# Side-chain substitutions in a minibinder against an inosine-5'-monophosphate dehydrogenase protein

A largely helical surface that mixes methionine, leucine and isoleucine with charged residues poses a chemical problem: a binder must cover the nonpolar side chains while accommodating their polar neighbors. The target here is an inosine-5'-monophosphate dehydrogenase protein from Nitrososphaerota, possibly a single domain of it, and the 63-residue minibinder meets it with two helices. All structures and binding changes described are computational predictions, not experimental observations.

Target sequence: MIRIPELTQIRKHREELKLNQRQLAKKCDIQPSYLNMIENGNCDPSYKVLVKISKVINSEMQKNLNKLITADKIFIKNLVTAKRGDSLDDTVKIMKRNDFSQIPVTDSHGCVGLITEDSMVNYIKTHGDISFSTVKVKDAMEVPPPSIDVDSKIDSSIMELLYDSRCVLVTNKGKLCGIITKIDAIRGLMKK

Starting binder sequence: DLEEEALRIFDEALKRFFSRVAEIREGSDGDGDDEEVDDEIVFEFFLFKTEFEAKLDELEKRQ

Structure prediction before any mutation:
């Protein structure tokens, strides 16, 4: 069952959809003056009318969300990776050269971890007087981030992954081809 | 800077969105109409997107 919004929420949702009262009224098959009275609280519409308005609003929201872009439009194309046997010194040089704060760690089987500035610092702090030249990536890396396919839409499921993880990997037919960060997702959501 | 503030706004918006999603899932009793739960989550995601866009527009105007 579609929830019936408060009358003041109808105006809010209409405006968020970029519809004027005439446009929404037409989609609901009601008069614009009637919709205006409903939005202003100047009449008590029937339950049937409220359900119809709610269904139209939901349908328009779905149309907007169906325009969401796919991962292939936003991920970083120039993917740089590290190997488990690399030193943290080598990793810092890669990060500085590319202005990255995180790098996927790969081997012959795929992505096996994620090395970040934070994970390196935390490892050194936890293990005391160890230098960056002696620590290997495999010892300081985090678990591998989740992955999605290049054709995946940037929707609520991707946002859930980004909420729990530093980044999301992008694959094409199983091959790692990119990475999405929160900044990349922000750009994807803002595209029209 | 501007990028850090955008990330903070994004994180706050995501936290609110997932708090709402948790409420919707908890309220369904598990024997409700799964289509209605999914529709409600889609509605909340649309609100998340539009509210975030509005806050970013405000941030850009403030500089």
């Amino acid at each position: 069952m579609i929830r019936i919004p408060e009358l003041t929420q109808i105006r809010k949702h209409r405006e968020e959809l970029k519809l004027n009262q005439r446009q929404l009224a037409k989609k609901c098959d009601i008069q614009p003056s009637y919709l205006n009275m409903i939005e202003n609280g100047n009449c008590d519409p029937s339950y049937k009318v409220l359900v119809k308005i709610s269904k139209v609003i939901n349908s328009e929201m779905q149309k907007n969300l169906n325009k969401l872009i796919t991962a292939d439009k936003i991920f970083i194309k120039n993917l740089v990776t590290a190997k488990r046997g690399d030193s943290l010194d080598d990793t810092v040089k890669i990060m500085k050269r590319n202005d990255f704060s995180q790098i996927p760690v790969t081997d012959s089987h795929g992505c096996v971890g994620l090395i970040t500035e934070d994970s390196m610092v935390n490892y050194i702090k936890t293990h005391g007087d160890i230098s960056f030249s002696t620590v290997k990536v495999k010892d300081a890396m985090e678990v591998p981030p989740p992955s999605i396919d290049v054709d995946s839409k940037i929707d609520s499921s991707i946002m859930e992954l980004l909420y729990d993880s530093r980044c999301v990997l992008v694959t094409n037919k199983g091959k790692l081809c990119g990475i999405i960060t929160k900044i990349d997702a922000i750009r994807g959501l803002m595209k029209k | 800077d501007l990028e850090e503030e955008a990330l903070r706004i994004f994180d706050e918006a995501l936290k609110r969105f997932f708090s709402r999603v948790a409420e919707i899932r908890e309220g369904s009793d598990g024997d409700g109409d799964d289509e209605e739960v999914d529709d409600e989550i889609v509605f909340e995601f649309f609100l998340f997107k539009t509210e975030f866009e509005a806050k970013l527009d405000e941030l850009e105007k403030r500089q």

Each trial modifies the best design so far and is compared with it. Substitutions always refer to the binder.

## Near the target's N-terminus and Tyr163

Trial 1 makes Glu36Trp in helix 2, where the glutamate lies against target Met1. Predicted binding is essentially unchanged, and the starting design is retained. The indole rests on target Arg3 instead, suggesting that one peripheral contact has been traded for another of similar value.

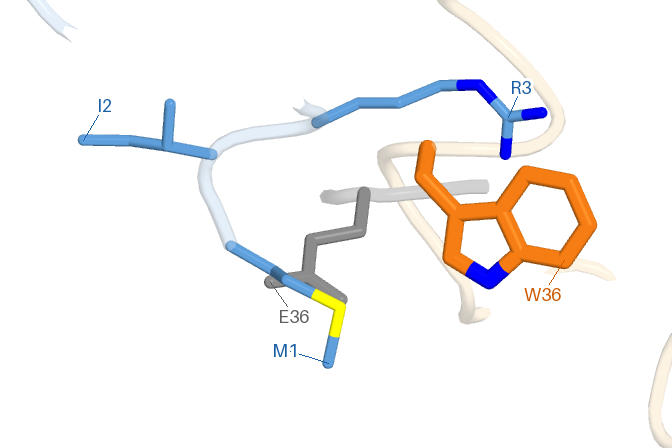
Glu36Trp beside target Met1, Ile2 and Arg3, with the old side chain in gray, the new one in orange and target residues in blue. The close-ups each come from a single predicted structure, whose polar contacts are dashed; a bond that most other predictions lack is treated as absent in the text.

Trial 2 introduces Phe18Val in helix 1, replacing a ring that touches target Met159, Glu160 and Tyr163. The calculation strongly favors the substitution, which is carried forward. Valine contacts only target Tyr163, while binder Phe17 and Phe48 now reach target Met159. Removing the bulky ring may let these neighbors settle more closely against the methionine.

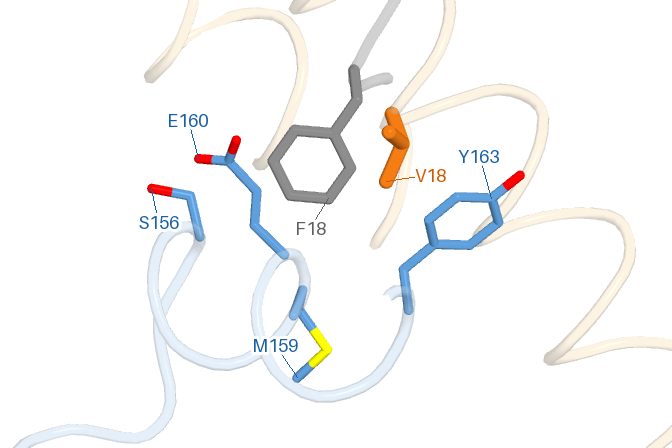
Phe18Val with target Ser156, Met159, Glu160 and Tyr163.

In trial 3, Glu40Leu removes a helix 2 salt bridge to target Arg3. The score is about level, so glutamate stays. Leucine lies against the same arginine, and nonpolar contact perhaps compensates for an ion pair that contributes little.

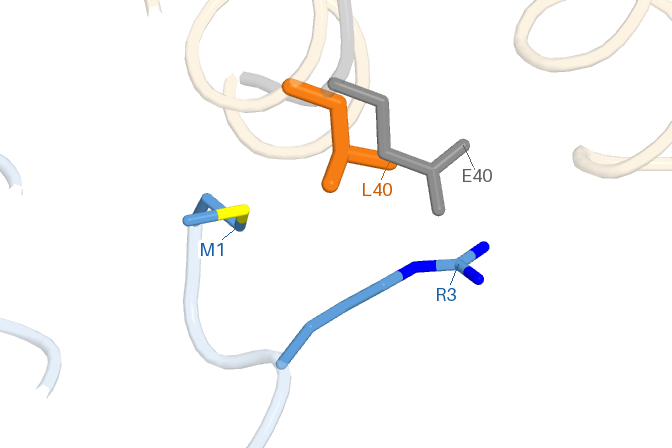
Glu40Leu near target Met1 and Arg3.

## The aromatic contacts and their borders

Trial 4, Phe46Tyr, alters a helix 2 ring that meets target Glu16, Leu17, Met61, Asn64 and Leu65. The calculation is indifferent, and phenylalanine is kept. Tyrosine preserves these contacts and adds a hydrogen bond to the backbone of target Glu16, whose benefit may be offset by the cost of taking polar groups out of water.

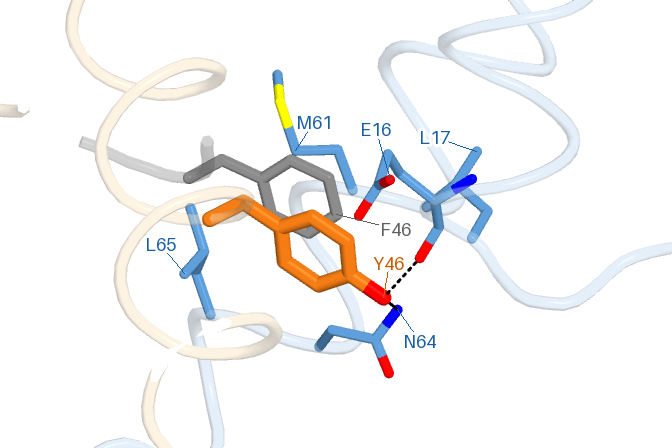
Phe46Tyr among target Glu16, Leu17, Met61, Asn64 and Leu65.

Trial 5 combines Asp11Ala/Asp39Trp. Binder Asp11 forms a salt bridge with target Lys182, whereas Asp39 only grazes target Met1. The pair is predicted to impair binding and is dropped. Alanine makes no lasting contact, and tryptophan reaches target Met61. The lost salt bridge is a plausible cause, but an awkward fit of the indole cannot be excluded.

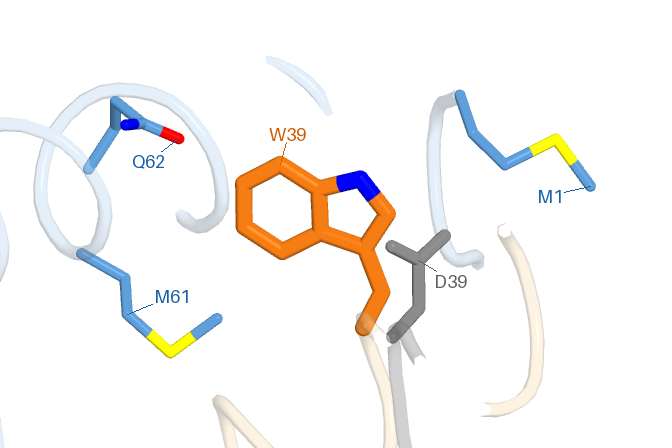
Asp39Trp with target Met1, Met61 and Gln62.

In trial 6, Phe10Val shortens a helix 1 side chain that spans target Met159, Lys182 and Ile186. This variant is far inferior by the score and is discarded. Valine reaches only target Ile186, and binder Leu7 and Phe17 lose contact with target Lys182 and Met159, respectively. The ring probably fills space that valine cannot, helping to seat the whole helix.

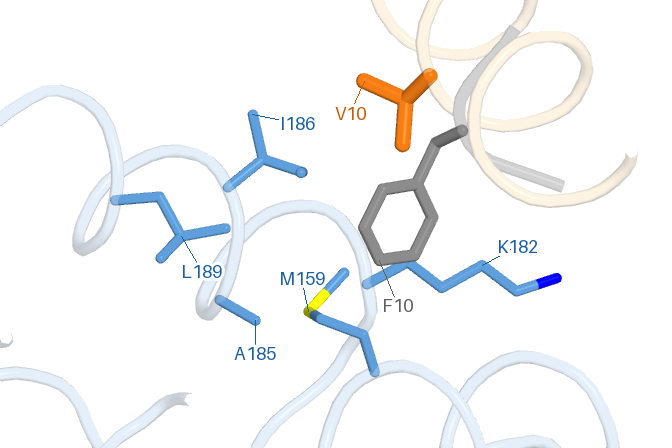
Phe10Val facing target Met159, Lys182, Ala185, Ile186 and Leu189.

## Around target Met190

Trial 7 tests Glu60Gln near the end of helix 2, which barely brushes target Met190. Predicted binding hardly moves, and the substitution is not adopted. Glutamine is equally marginal to the interface, so the charge here appears to matter little.

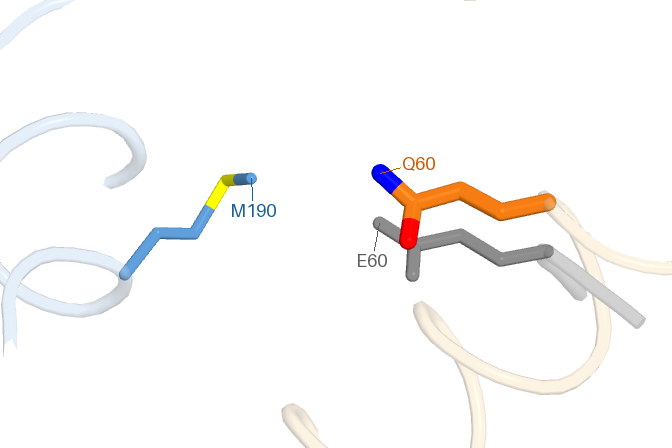
Glu60Gln near target Met190.

Trial 8 makes Leu56Ile one turn earlier, where leucine rests on target Met190. The change is predicted to improve binding and joins Phe18Val in the best design so far. Isoleucine keeps the contact, and binder Phe52 and Glu53 now also touch that methionine. Branching closer to the backbone may let this stretch of helix fit around it more snugly.

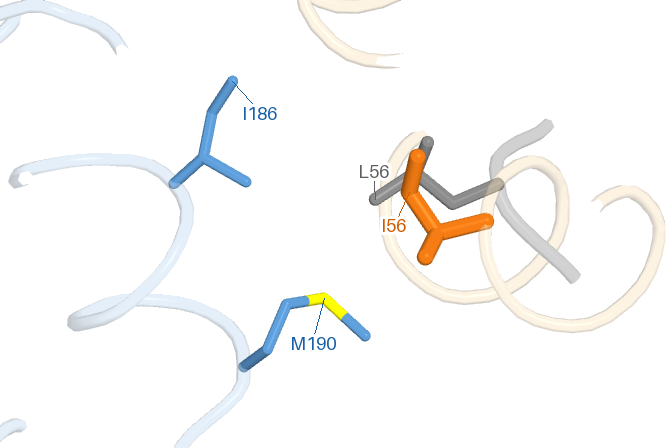
Leu56Ile with target Ile186 and Met190.

## The central faces of both helices

Trial 9 pairs Asp11Met/Phe43Met, replacing the binder's salt-bridge partner for target Lys182 and a ring that contacts target His13 and Met61. The calculation disfavors the pair, and neither is kept. Binder Met11 touches target Tyr163 and Lys182 without pairing charges, while binder Met43 retains only target Met61. As in trial 5, the missing salt bridge may be responsible, although losing the ring could matter as much.

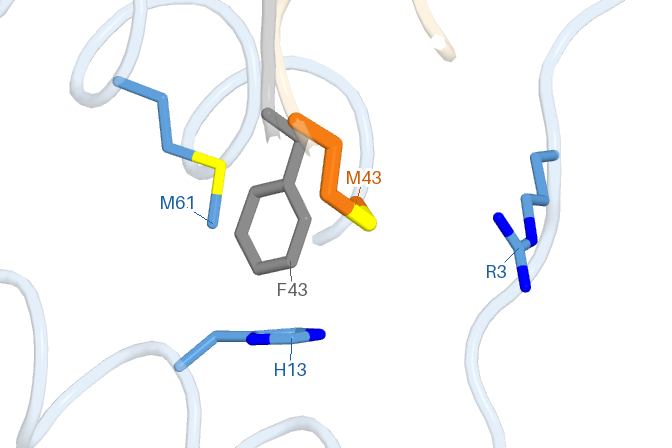
Phe43Met with target Arg3, His13 and Met61.

Trial 10, Phe17Asn, concerns a helix 1 ring lying on target Ser156 and Met159. Binding is predicted to be greatly impaired, so phenylalanine remains. Asparagine scarcely reaches either residue, and its small polar amide is probably a poor cover for the methionine.

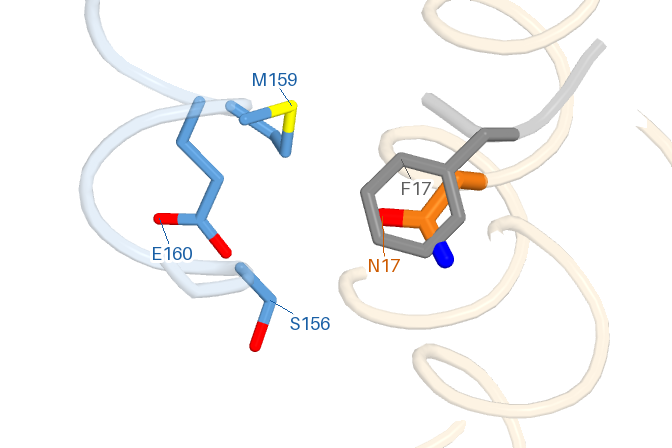
Phe17Asn beside target Ser156, Met159 and Glu160.

In trial 11, Lys49Leu replaces a helix 2 lysine that lies along target Leu68 and Leu189. The variant is inferior by the score and is set aside. Leucine touches only target Leu189, which binder Phe48 no longer contacts. Lysine's long hydrocarbon stem may bridge the two target leucines in a way that a shorter, branched chain cannot.

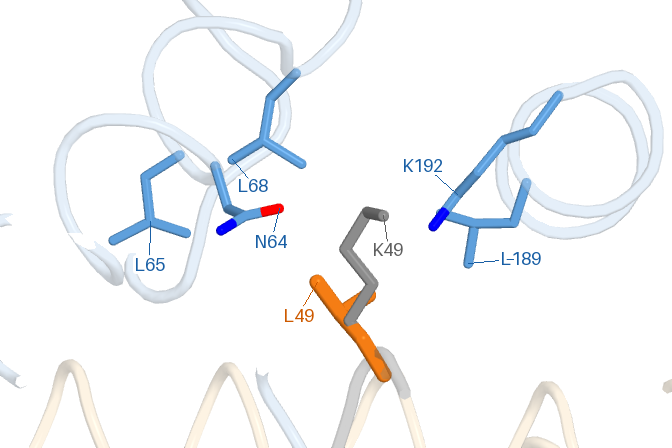
Lys49Leu with target Asn64, Leu65, Leu68, Leu189 and Lys192.

Trial 12 applies Ala6Gly/Phe10Thr to helix 1. Binder Ala6 skims target Ile186, while Phe10 now contacts target Met159, Lys182, Ile186 and Leu189. The calculation strongly disfavors the combination, which is abandoned. The model cannot place this binder reliably, so no new contacts can be described. Loss of the ring would be consistent with trial 6, and glycine may also destabilize the helix.

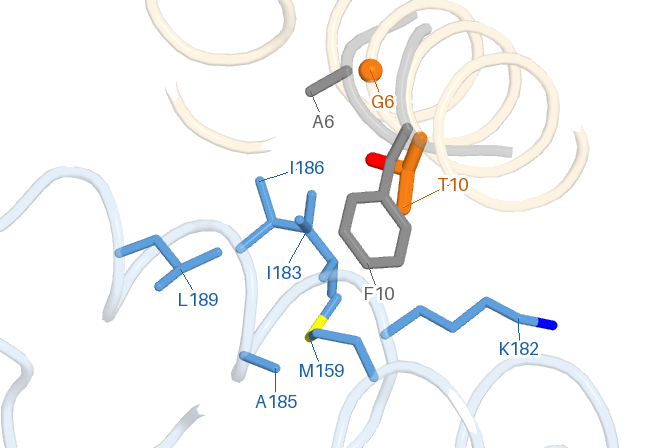
Ala6Gly/Phe10Thr with target Met159, Lys182, Ile183, Ala185, Ile186 and Leu189.

## The flanks of helix 2

Trial 13 combines Asp39Leu/Asp57Arg. Binder Asp39 has no persistent target contact at this stage, and Asp57 only grazes target Met190. The pair is favored by the calculation, and both are carried forward. Leucine settles against target Asn58 and Met61, while arginine finds no stable partner. Binder Phe43 gains contact with target Glu16 and Leu17 as Phe46 loses it. The added nonpolar contact is a plausible explanation, although the altered charge may contribute and neither substitution is tested alone.

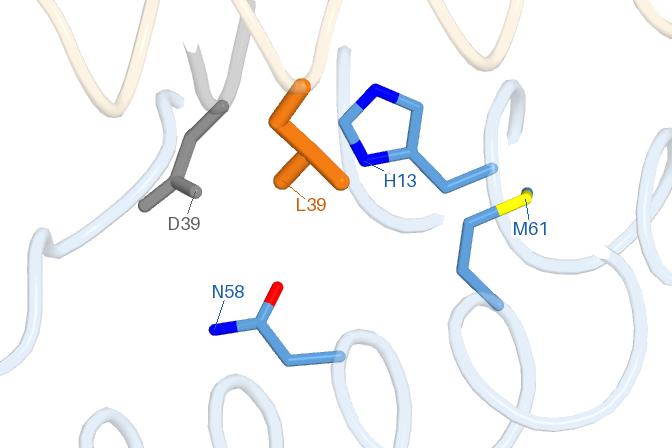
Asp39Leu with target His13, Asn58 and Met61.

Trial 14 makes Val37Glu/Glu53Trp. Binder Val37 has no regular contact with the target, and Glu53 rests on target Met190. The result is far inferior by the score and is not retained. Binder Glu37 remains unengaged, while tryptophan touches target Met190 and Lys192 and hydrogen-bonds to the backbone of target Leu189. Elsewhere, binder Leu14, Phe45 and Phe46 lose contact with target Leu162, Leu189 and Met61, respectively. The indole may displace the binder, but the glutamate could also be responsible.

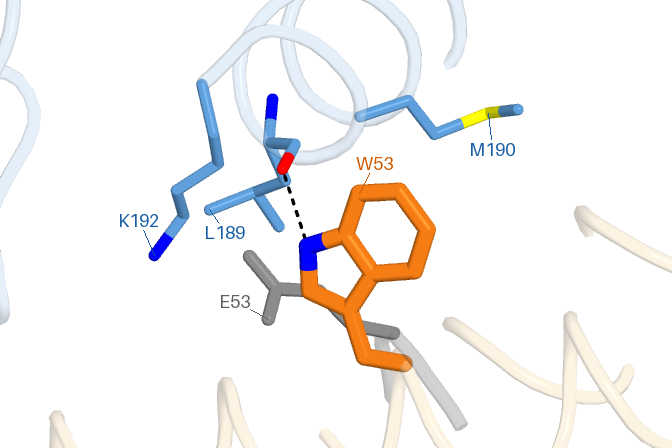
Glu53Trp beside target Leu189, Met190 and Lys192.

Trial 15 introduces Val42Ser/Glu53Gln, where binder Val42 contacts target Met61 and Leu65, and Glu53 touches target Met190. Together they are predicted to improve binding, and both are kept. Serine preserves valine's contacts. Glutamine stays on target Met190 and hydrogen-bonds to the backbone of target Leu189, as binder Lys49 loses its bond there. A compact neutral donor may suit this position, but tryptophan also bonded to that backbone, so the bond alone does not explain the gain. Serine's share is unresolved.

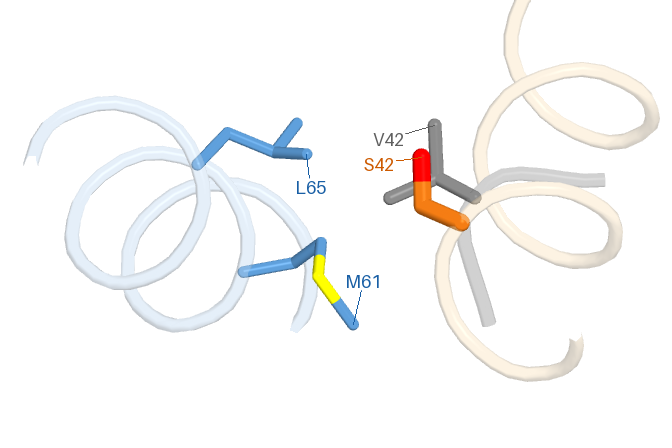
Val42Ser with target Met61 and Leu65.

## The assembled interface

The best design overall carries Phe18Val/Asp39Leu/Val42Ser/Glu53Gln/Leu56Ile/Asp57Arg. It is far superior to the starting design by the score, and its interface is predicted with confidence.

Final binder sequence: DLEEEALRIFDEALKRFVSRVAEIREGSDGDGDDEEVDLEISFEFFLFKTEFQAKIRELEKRQ

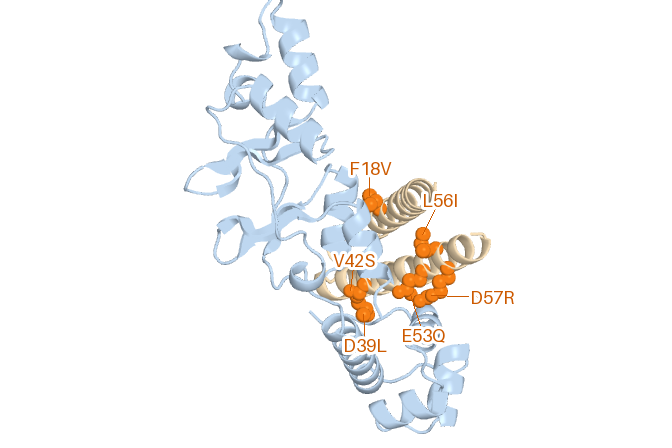
The final complex, with the target in pale blue, the binder in pale orange and side chains that differ from the start as orange spheres.

The predictions favor a nonpolar center built on binder Phe10 and Phe17, which cover target Met159 and its surroundings. Binder Phe43 and Phe46 cover the patch around target Met61, with tyrosine tolerated at position 46. Binder Leu14, Phe45, Phe48 and Phe52 also lie in the modelled core, although they are not varied here.

Around that center, the calculation prefers valine to phenylalanine at binder position 18, isoleucine to leucine at 56, and the long lysine to leucine at 49. Binder Leu39, Ser42, Gln53 and Arg57 are supported only as parts of paired substitutions. Asp11 appears worth keeping opposite target Lys182, with the same caveat, while the changes tried at binder positions 36, 40 and 60 make little difference.

The predictions argue chiefly against replacing Phe10 or Phe17 with small or polar side chains. They also give no support for adding bulk at the edges, since no tryptophan substitution here yields a better-scoring design.